# Minibinder mutations against the gliding motility lipoprotein GldH

The target is the gliding motility lipoprotein GldH from a Flavobacteriales bacterium.

Target sequence: MEYNNRIEKYTLTLIVFFLISCDSNRLYEKNISIKNSIWELSEKPSFEFNNIDTVSKINLKINVRHSSLYPFSNLWLFINTINPYGELNIDTLECVLAKKDGKWIGHGLGDIWDVQCDFKNSRLDKEGVYIFEIEQAMRYGDLAKIEKLKGVMGIGLRIEKMK

Starting binder: QEEREEELREWREFLKKKAEEVVGRQEKELEKLIEKAEKSGDESRAEELRRMLRNFKANVEEAKENIYLEIFHSLGEAGAFFRPKPQQ

Predicted structure:
């Protein structure tokens, strides 16, 4: 996949720059490609993070990669979390992908747009494995679902420490 | 009024089914992760995951209630939730 190679080259350049600037707040970042850029309702990317710092405040962010053909200005998500004690929480998140004037938010290159959506600012107060599952929650009308959501190319989770 | 009460009833049923689906899926996911850790020989991780699964099962009814409350509280009653906004 040529996309990964270009991202990796830019990432390496940025990493060298950030090492000089002493940026070490990133604790975890993983992105999962959406098959054929059609996010089916049954597809639920999952992420595992082994937390060791229970006192620092952290930022949880959702990475969204989408094409210019994505037909909406928003993306609703369910985010299901199991903490190290086996406790399950579900959160909802509206990721805003475009401004009211129709301009895409985030970083664009060609037909590809990357948006990093703020999800939660808190502590992970348990030590151990956290499991995050992300699923699209787009609806059409009151109870109608969008079973095949076109134009979403990737979903990721980023965890970073706040100062 | 009757239309609003029916809408809330339909939402309550949706949230209840959602909670059951998530609980069932997460149980299976934990089981899969345990098997993966066992096959890789990572017994520390396998035991950690087994403990998570035991606790999850012991509190499944509370988990369902928490899912229901979090979704309902987050989305409110107005039905504005999950709706796509057309792009230009």
């Amino acid at each position: 996949m040529e996309y990964n190679n270009r991202i990796e080259k830019y990432t390496l350049t940025l990493i060298v720059f950030f090492l000089i600037s002493c940026d070490s707040n990133r604790l975890y970042e993983k992105n999962i490609s959406i098959k054929n850029s059609i996010w089916e309702l049954s597809e639920k990317p999952s992420f595992e993070f082994n937390n060791i710092d229970t006192v620092s405040k952290i930022n949880l962010k959702i990475n969204v990669r989408h094409s210019s053909l994505y037909p909406f200005s928003n993306l609703w998500l369910f985010i299901n979390t199991i903490n190290p004690y086996g406790e399950l929480n579900i959160d909802t998140l509206e990721c805003v992908l475009a401004k009211k004037d129709g301009k895409w938010i985030g970083h664009g290159l060609g037909d590809i747009w990357d948006v990093q959506c703020d999800f939660k600012n808190s502590r992970l107060d348990k030590e151990g494995v956290y499991i995050f599952e992300i699923e699209q929650a787009m609806r059409y009308g009151d109870l109608a679902k969008i079973e095949k959501l076109k134009g979403v190319m990737g979903i990721g989770l980023r965890i970073e420490k706040m100062k | 009024q009757e239309e609003r009460e029916e809408e809330l009833r339909e939402w309550r049923e949706f949230l209840k089914k959602k909670a059951e689906e998530v609980v069932g899926r997460q149980e299976k996911e934990l089981e899969k992760l345990i098997e993966k850790a066992e096959k890789s020989g990572d017994e520390s991780r396998a035991e950690e995951l087994r403990r998570m699964l035991r606790n999850f099962k012991a509190n499944v009814e509370e988990a369902k209630e928490n899912i229901y409350l979090e979704i309902f509280h987050s989305l409110g009653e107005a039905g504005a939730f999950f709706r796509p906004k057309p792009q230009q």

All structures and binding changes described here were predicted by computer, and none was measured experimentally.

## K18I, V23I and F82M

In the starting binder, the first template, Lys18 in helix 1 touched target Phe78 and paired with Glu135, while Val23 grazed Leu88. Loop residue Phe82 lay against the target's Trp76, Phe78, Thr92, Ala137 and Arg139.

The mutant scored far below the template. The pose shifted, Ile18 lost the salt bridge, and Met82 lay against target Phe72, Met138 and Ile146 instead. Either change could have contributed.

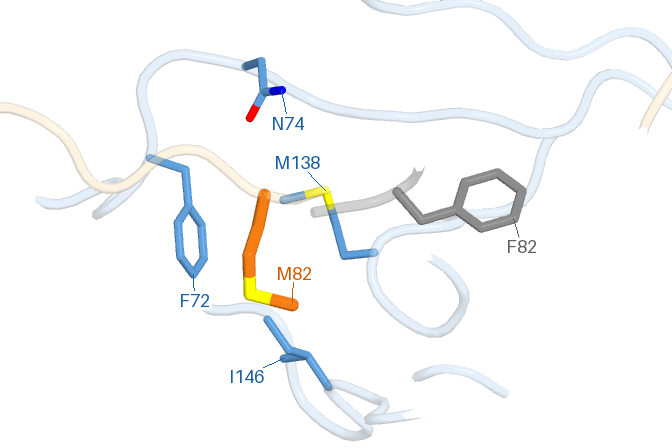
F82M with target Phe72, Met138 and Ile146, showing the old side chain in gray, the new in orange and target residues in blue. The close-ups each come from a single predicted structure, whose polar contacts are dashed; the text follows the consensus of the predictions, so the two can differ.

## E10H, K18M and N66T

Binder Glu10 in helix 1 touched target Leu143, Lys18 contacted Phe78 and Glu135, and loop residue Asn66 had no lasting partner.

The predicted effect was negative. Neither His10 nor Thr66 held a contact. Met18 still reached Phe78 but could not pair with Glu135, a plausible cost that was not isolated.

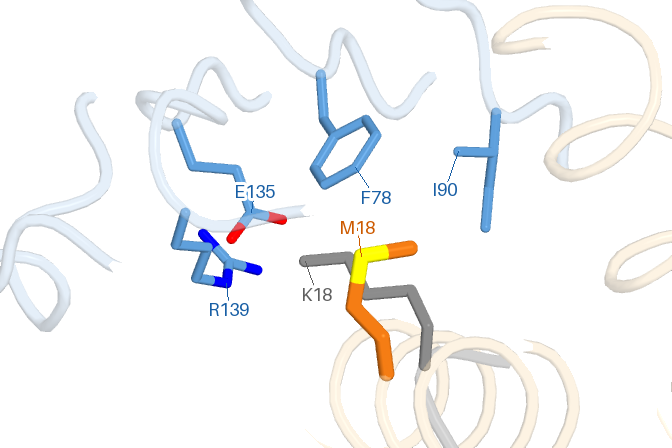
K18M with target Phe78, Ile90, Glu135 and Arg139.

## F82Y

This mutation added a hydroxyl to the binder ring seated against target Trp76, Phe78 and Thr92.

It was computed to be unfavorable. The pose moved, and Tyr82 kept its backbone bond to target Arg139 but turned toward Phe72 and Tyr140. Binder Pro84 lost target Phe72 and Met138. The original site probably had no room or partner for the hydroxyl.

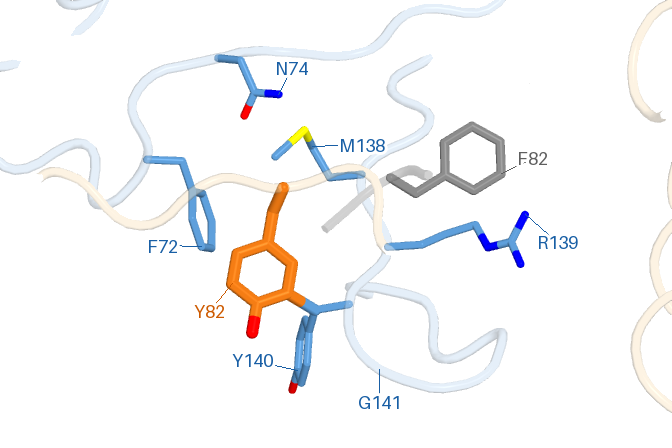
F82Y with target Phe72, Arg139 and Tyr140, the old binder overlaid on the new pose.

## E10Q, R25L and P86A

Binder Glu10 touched target Leu143, and loop residue Pro86 brushed Pro71, Phe72 and Ser73. Arg25 in helix 1 formed salt bridges with target Glu133 and Glu135, despite the like charge of nearby Lys44.

This mutant was expected to be a much weaker binder, and no reliable complex emerged. Losing both of Arg25's salt bridges was a likely cause.

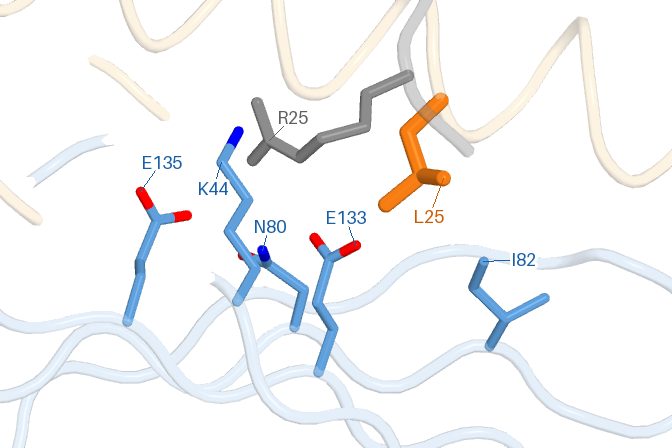
R25L with target Lys44, Glu133 and Glu135.

## W11E, K18L and K85T

Binder Trp11 in helix 1 rested on target Arg139, and Lys18 paired with Glu135. Loop residue Lys85 formed backbone bonds to target Ser73 and Asn74 and a salt bridge with Glu94.

The predicted effect was strongly negative, leaving the binder's placement uncertain. Two positive charges and an aromatic ring disappeared together, so their separate costs were unknown.

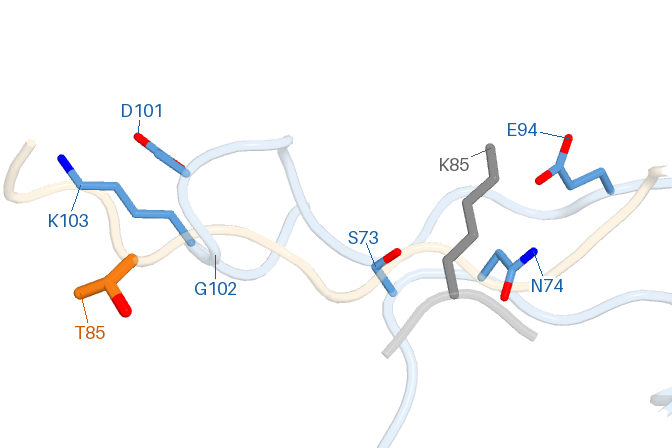
K85T with target Ser73, Asn74 and Glu94, the mutant overlaid on the template's pose.

## R25L

Here the only change was to binder Arg25, the partner of target Glu133 and Glu135.

The mutant scored far below the template and had no dependable pose. Leucine is shorter and uncharged, so it presumably left both carboxylates unsatisfied. This mutation alone could account for the earlier result with E10Q and P86A.

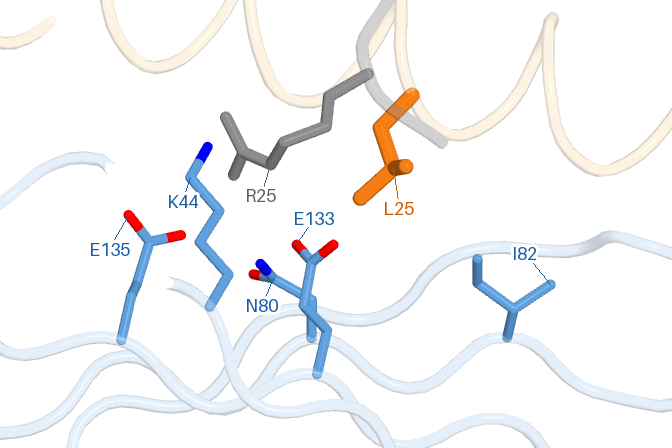
R25L with target Lys44, Asn80, Glu133 and Glu135.

## R25M, L33K and P84L

Binder Arg25 bridged the two glutamates, and Leu33, further along helix 1, touched target Glu48 and Ile131. Loop residue Pro84 sat against target Phe72, Met138, Arg139 and Ile146.

The combination was computed to be highly unfavorable, again without a trustworthy complex. Methionine, like leucine, lacks arginine's charge, although the other two mutations may also have mattered.

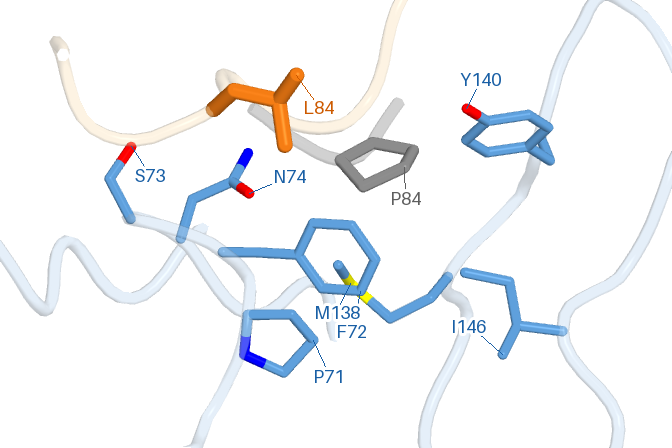
P84L with target Phe72, Met138 and Ile146, the mutant overlaid on the template's pose.

## Q26F

Binder Gln26 in helix 1 lay against target Ile82 and Leu88 and hydrogen-bonded to Glu133.

The mutant scored above the template and replaced it. Phe26 retained Ile82 and Leu88 and added Asn80, Thr81 and Ile131. Covering this largely hydrophobic patch of strands with a ring apparently outweighed the lost hydrogen bond.

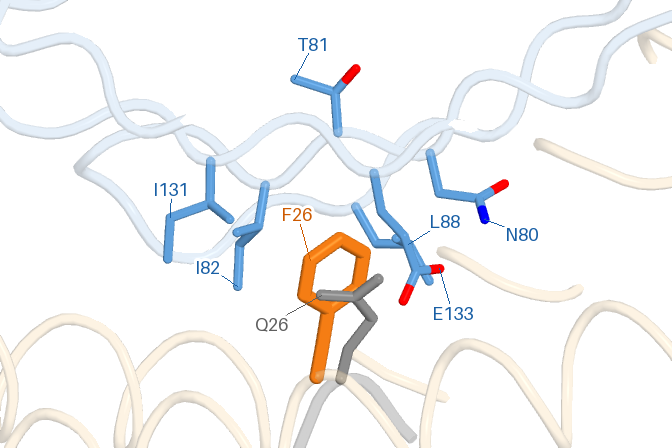
Q26F with target Asn80, Ile82, Leu88 and Ile131.

## F82Y with Phe26 present

In the new template, binder Phe82 still occupied the site formed by target Trp76, Phe78 and Thr92.

Tyrosine was again expected to give a weaker binder. It moved to target Phe72, Met138 and Ile146, which displaced binder Pro84 from its contacts. Hydrogen bonds to the backbone of target Arg139 and Tyr140 seemingly did not repay the vacated site.

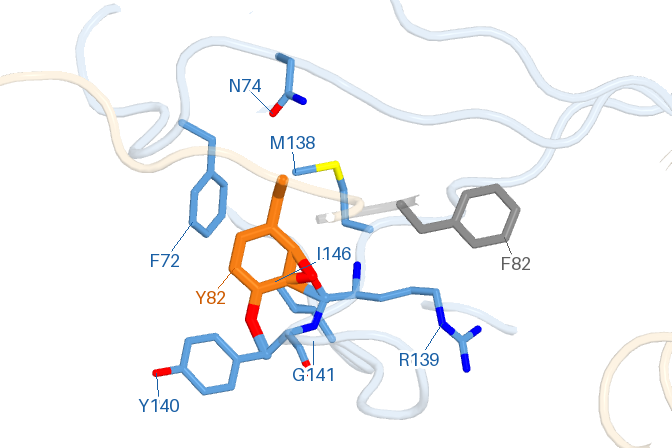
F82Y with target Phe72, Met138, Arg139 and Tyr140, the old binder overlaid on the new pose.

## L30F, E48R and K85G

Binder Leu30 in helix 1 grazed target Ile82 and Ile131, and binder Glu48 in helix 2 grazed Gly128 and Val129. Lys85 held target Ser73, Asn74 and Glu94.

The predicted effect was large and negative. Phe30 touched target Ile82, Arg48 found no steady partner, and Gly85 made only a backbone bond to Pro71. Binder Phe82 also left Trp76 and Phe78, suggesting that flexible glycine and the missing salt bridge loosened the loop.

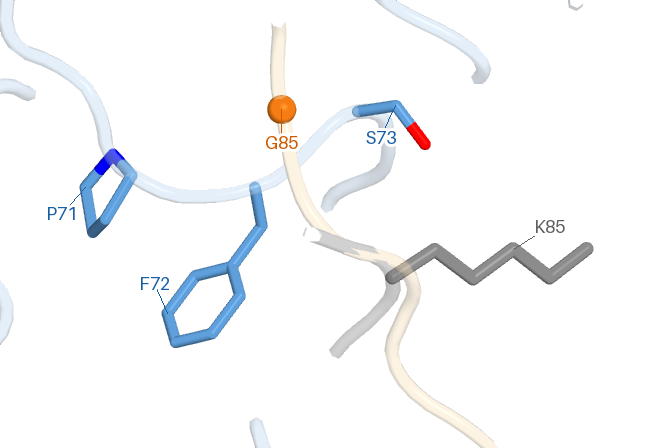
K85G with target Pro71, Phe72 and Ser73, the old binder overlaid on the new pose.

## F14E, R45Q and F82L

Binder Phe14 in helix 1 touched target Phe78, Arg45 in helix 2 paired with target Glu48, and Phe82 filled its site beside Trp76.

This mutant scored below the template. Glu14 gained a salt bridge with target Arg139, while Gln45 lost its own. Leu82 moved toward target Phe72, as methionine and tyrosine had. Removing two rings from Phe78 may have been costly.

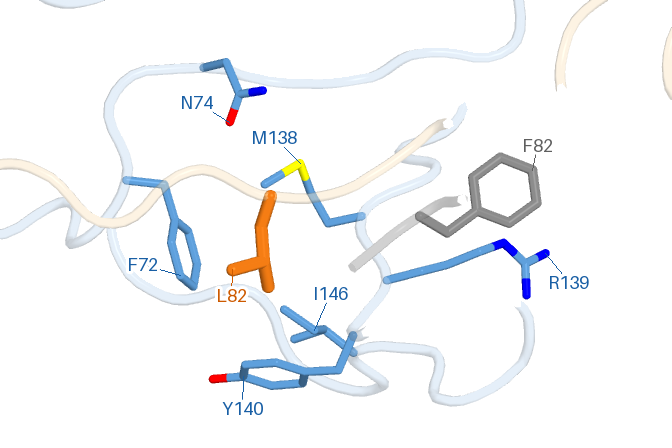
F82L with target Phe72, Arg139 and Tyr140, the old binder overlaid on the new pose.

## Q87P

Near the binder's C-terminus, Gln87 touched target Phe72, Gly102 and Trp104 and hydrogen-bonded to the backbone of Pro71 and Gly102.

The predicted effect was neutral, and the template was kept. Pro87 rested on target Pro71 and Phe72 without either hydrogen bond, suggesting that those bonds were dispensable.

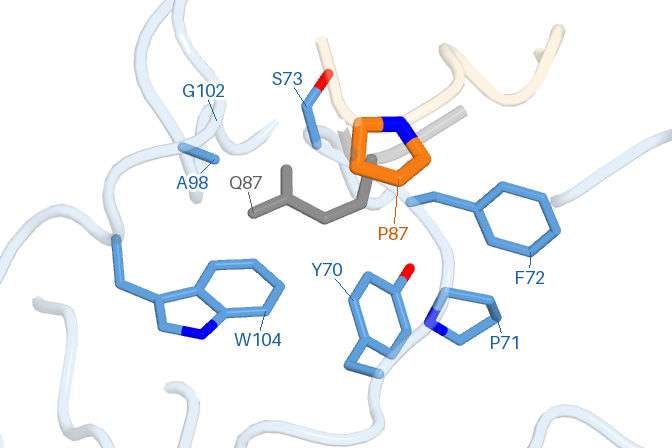
Q87P with target Pro71, Phe72, Gly102 and Trp104.

## F14L, F56N and P84W

Binder Phe14 touched target Phe78, and Phe56 in helix 2 covered Ile82, Gly86 and Leu88. Binder Pro84 contacted target Phe72, Met138, Arg139 and Tyr140.

The mutant was expected to be a far weaker binder. Leu14 lost contact, Asn56 gave up Leu88 while bonding to Gly86, and Trp84 reached only Pro71 and Phe72. Binder Phe82 left Trp76 and Phe78 too, so the cost may have been spread across several sites.

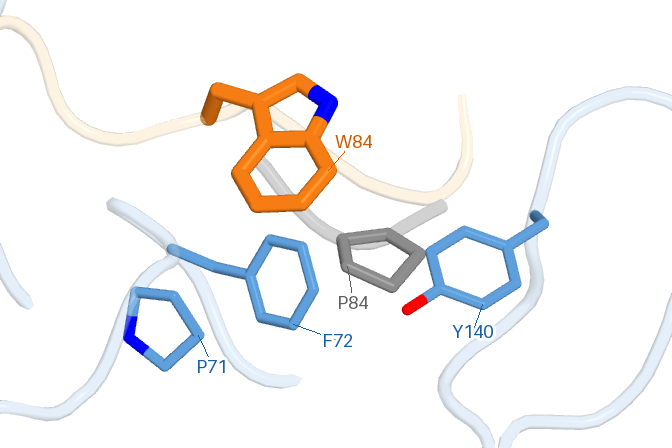
P84W with target Pro71, Phe72 and Tyr140, the old binder overlaid on the new pose.

## E29Q, F56P and P84K

Binder Glu29 in helix 1 sat near the like-charged target Glu48. Phe56 covered target Ile82 and Leu88, and binder Pro84 lay against Phe72 and Met138.

These mutations were computed to be very unfavorable. Gln29 bonded to target Ser46, but Pro56 and Lys84 scarcely reached the target. The pose shifted and binder Phe82 left its site. Proline may also have distorted helix 2.

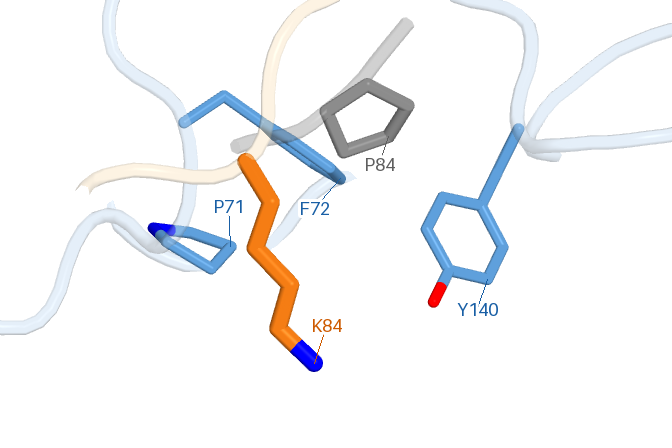
P84K with target Pro71, Phe72 and Tyr140, the old binder overlaid on the new pose.

## F81Y

Binder loop residue Phe81 lay on target Trp76 and made a backbone hydrogen bond to Arg139.

The predicted effect was negative. Tyr81 kept only a backbone bond, now to Trp76, and neighboring Phe82 swung from Trp76, Phe78 and Thr92 toward target Phe72 and Met138. One hydroxyl was apparently enough to rearrange the loop.

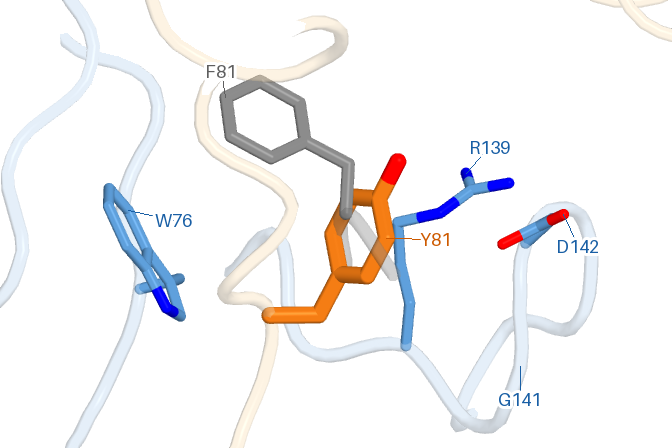
F81Y with target Trp76, Arg139 and Asp142, the old binder overlaid on the new pose.

## A19F, M52V and Q87V

Binder Ala19 in helix 1 just reached target Ile90, and Met52 in helix 2 touched target Pro84. Gln87 lay against target Phe72, Gly102 and Trp104.

The mutant was expected to be a stronger binder and became the template. Phe19 reached target Leu88, and Val52 retained Pro84. Val87 kept the backbone bond to Pro71 and nestled among Pro71, Phe72, Ser73, Gly102 and Trp104. Added hydrophobic packing probably helped, but no single mutation could be credited.

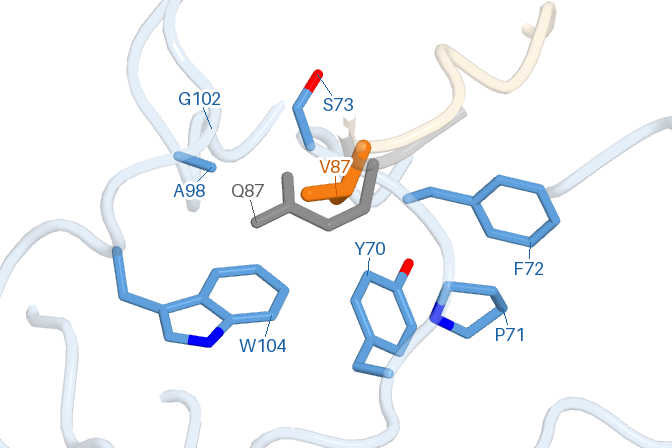
Q87V with target Pro71, Phe72, Ser73 and Trp104.

## F14E

In this template, binder Phe14 lay against both Phe78 and Arg139 of the target.

The mutant scored below the template. Glu14 formed salt bridges with target Arg139 and Lys145 but lost Phe78, and binder Ile71 lost its backbone pairing with Ile90. Charge pairs here seemed to be worth less than aromatic packing.

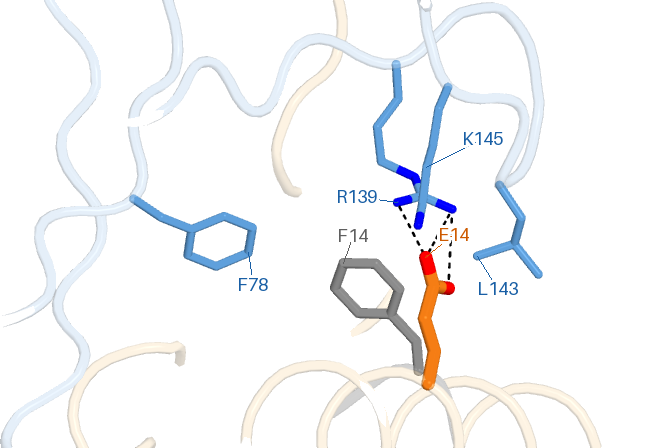
F14E with target Phe78, Arg139 and Lys145.

## P84Q

Binder Pro84 rested on target Phe72 and Arg139.

The mutation was computed to be unfavorable. Gln84 touched target Phe72 and Tyr140 and bonded to the Arg139 backbone, while binder Ile71 lost its pairing with Ile90. The local contacts did not explain the result, though proline's rigidity may have helped organize the loop.

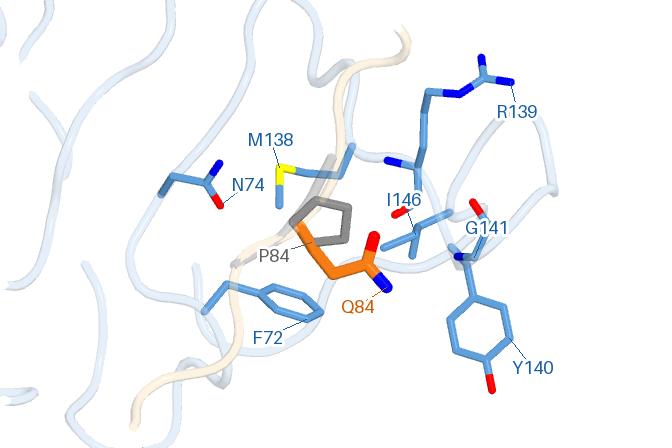
P84Q with target Phe72, Arg139 and Tyr140.

## The final design and what GldH wants

The best design carried A19F, Q26F, M52V and Q87V. It scored far above the starting binder, with a confidently predicted interface.

Final binder: QEEREEELREWREFLKKKFEEVVGRFEKELEKLIEKAEKSGDESRAEELRRVLRNFKANVEEAKENIYLEIFHSLGEAGAFFRPKPVQ

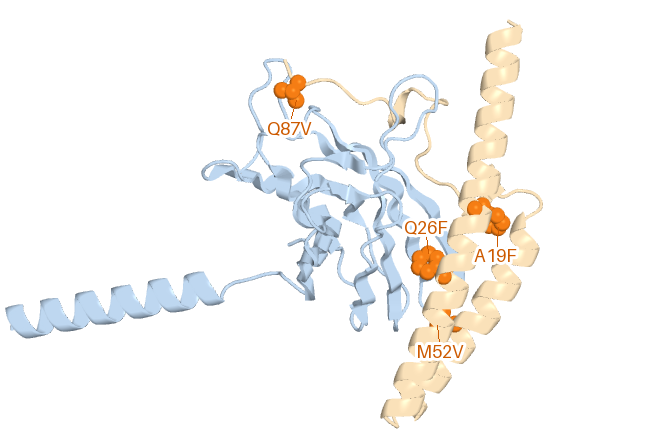
The final complex, with the target pale blue, the binder pale orange and side chains that differ from the start as orange spheres.

On the target's strands, the predictions favored hydrophobic cover. Binder Phe26 on target Ile82, Leu88 and Ile131 was the one isolated gain, and Phe19, Val22, Phe56 and Ile71 also surrounded Leu88. Position 14 did better with phenylalanine against target Phe78 than with glutamate.

They also favored positive charge opposite the target's glutamates, above all Arg25 facing Glu133 and Glu135. Binder Lys18 and Lys85, paired with Glu135 and Glu94, looked worth keeping, although they were only changed alongside other residues.

In the binder's C-terminal loop, the preferred residues were Phe81 on target Trp76, Phe82 against Trp76, Phe78 and Thr92, and Pro84 beside Phe72. Position 87 was more tolerant, accepting proline and carrying valine in the final design.

The predictions argued against neutralizing Arg25, adding hydroxyls at positions 81 or 82, and replacing Pro84. New polar contacts generally did not make up for pulling Phe82 out of its site.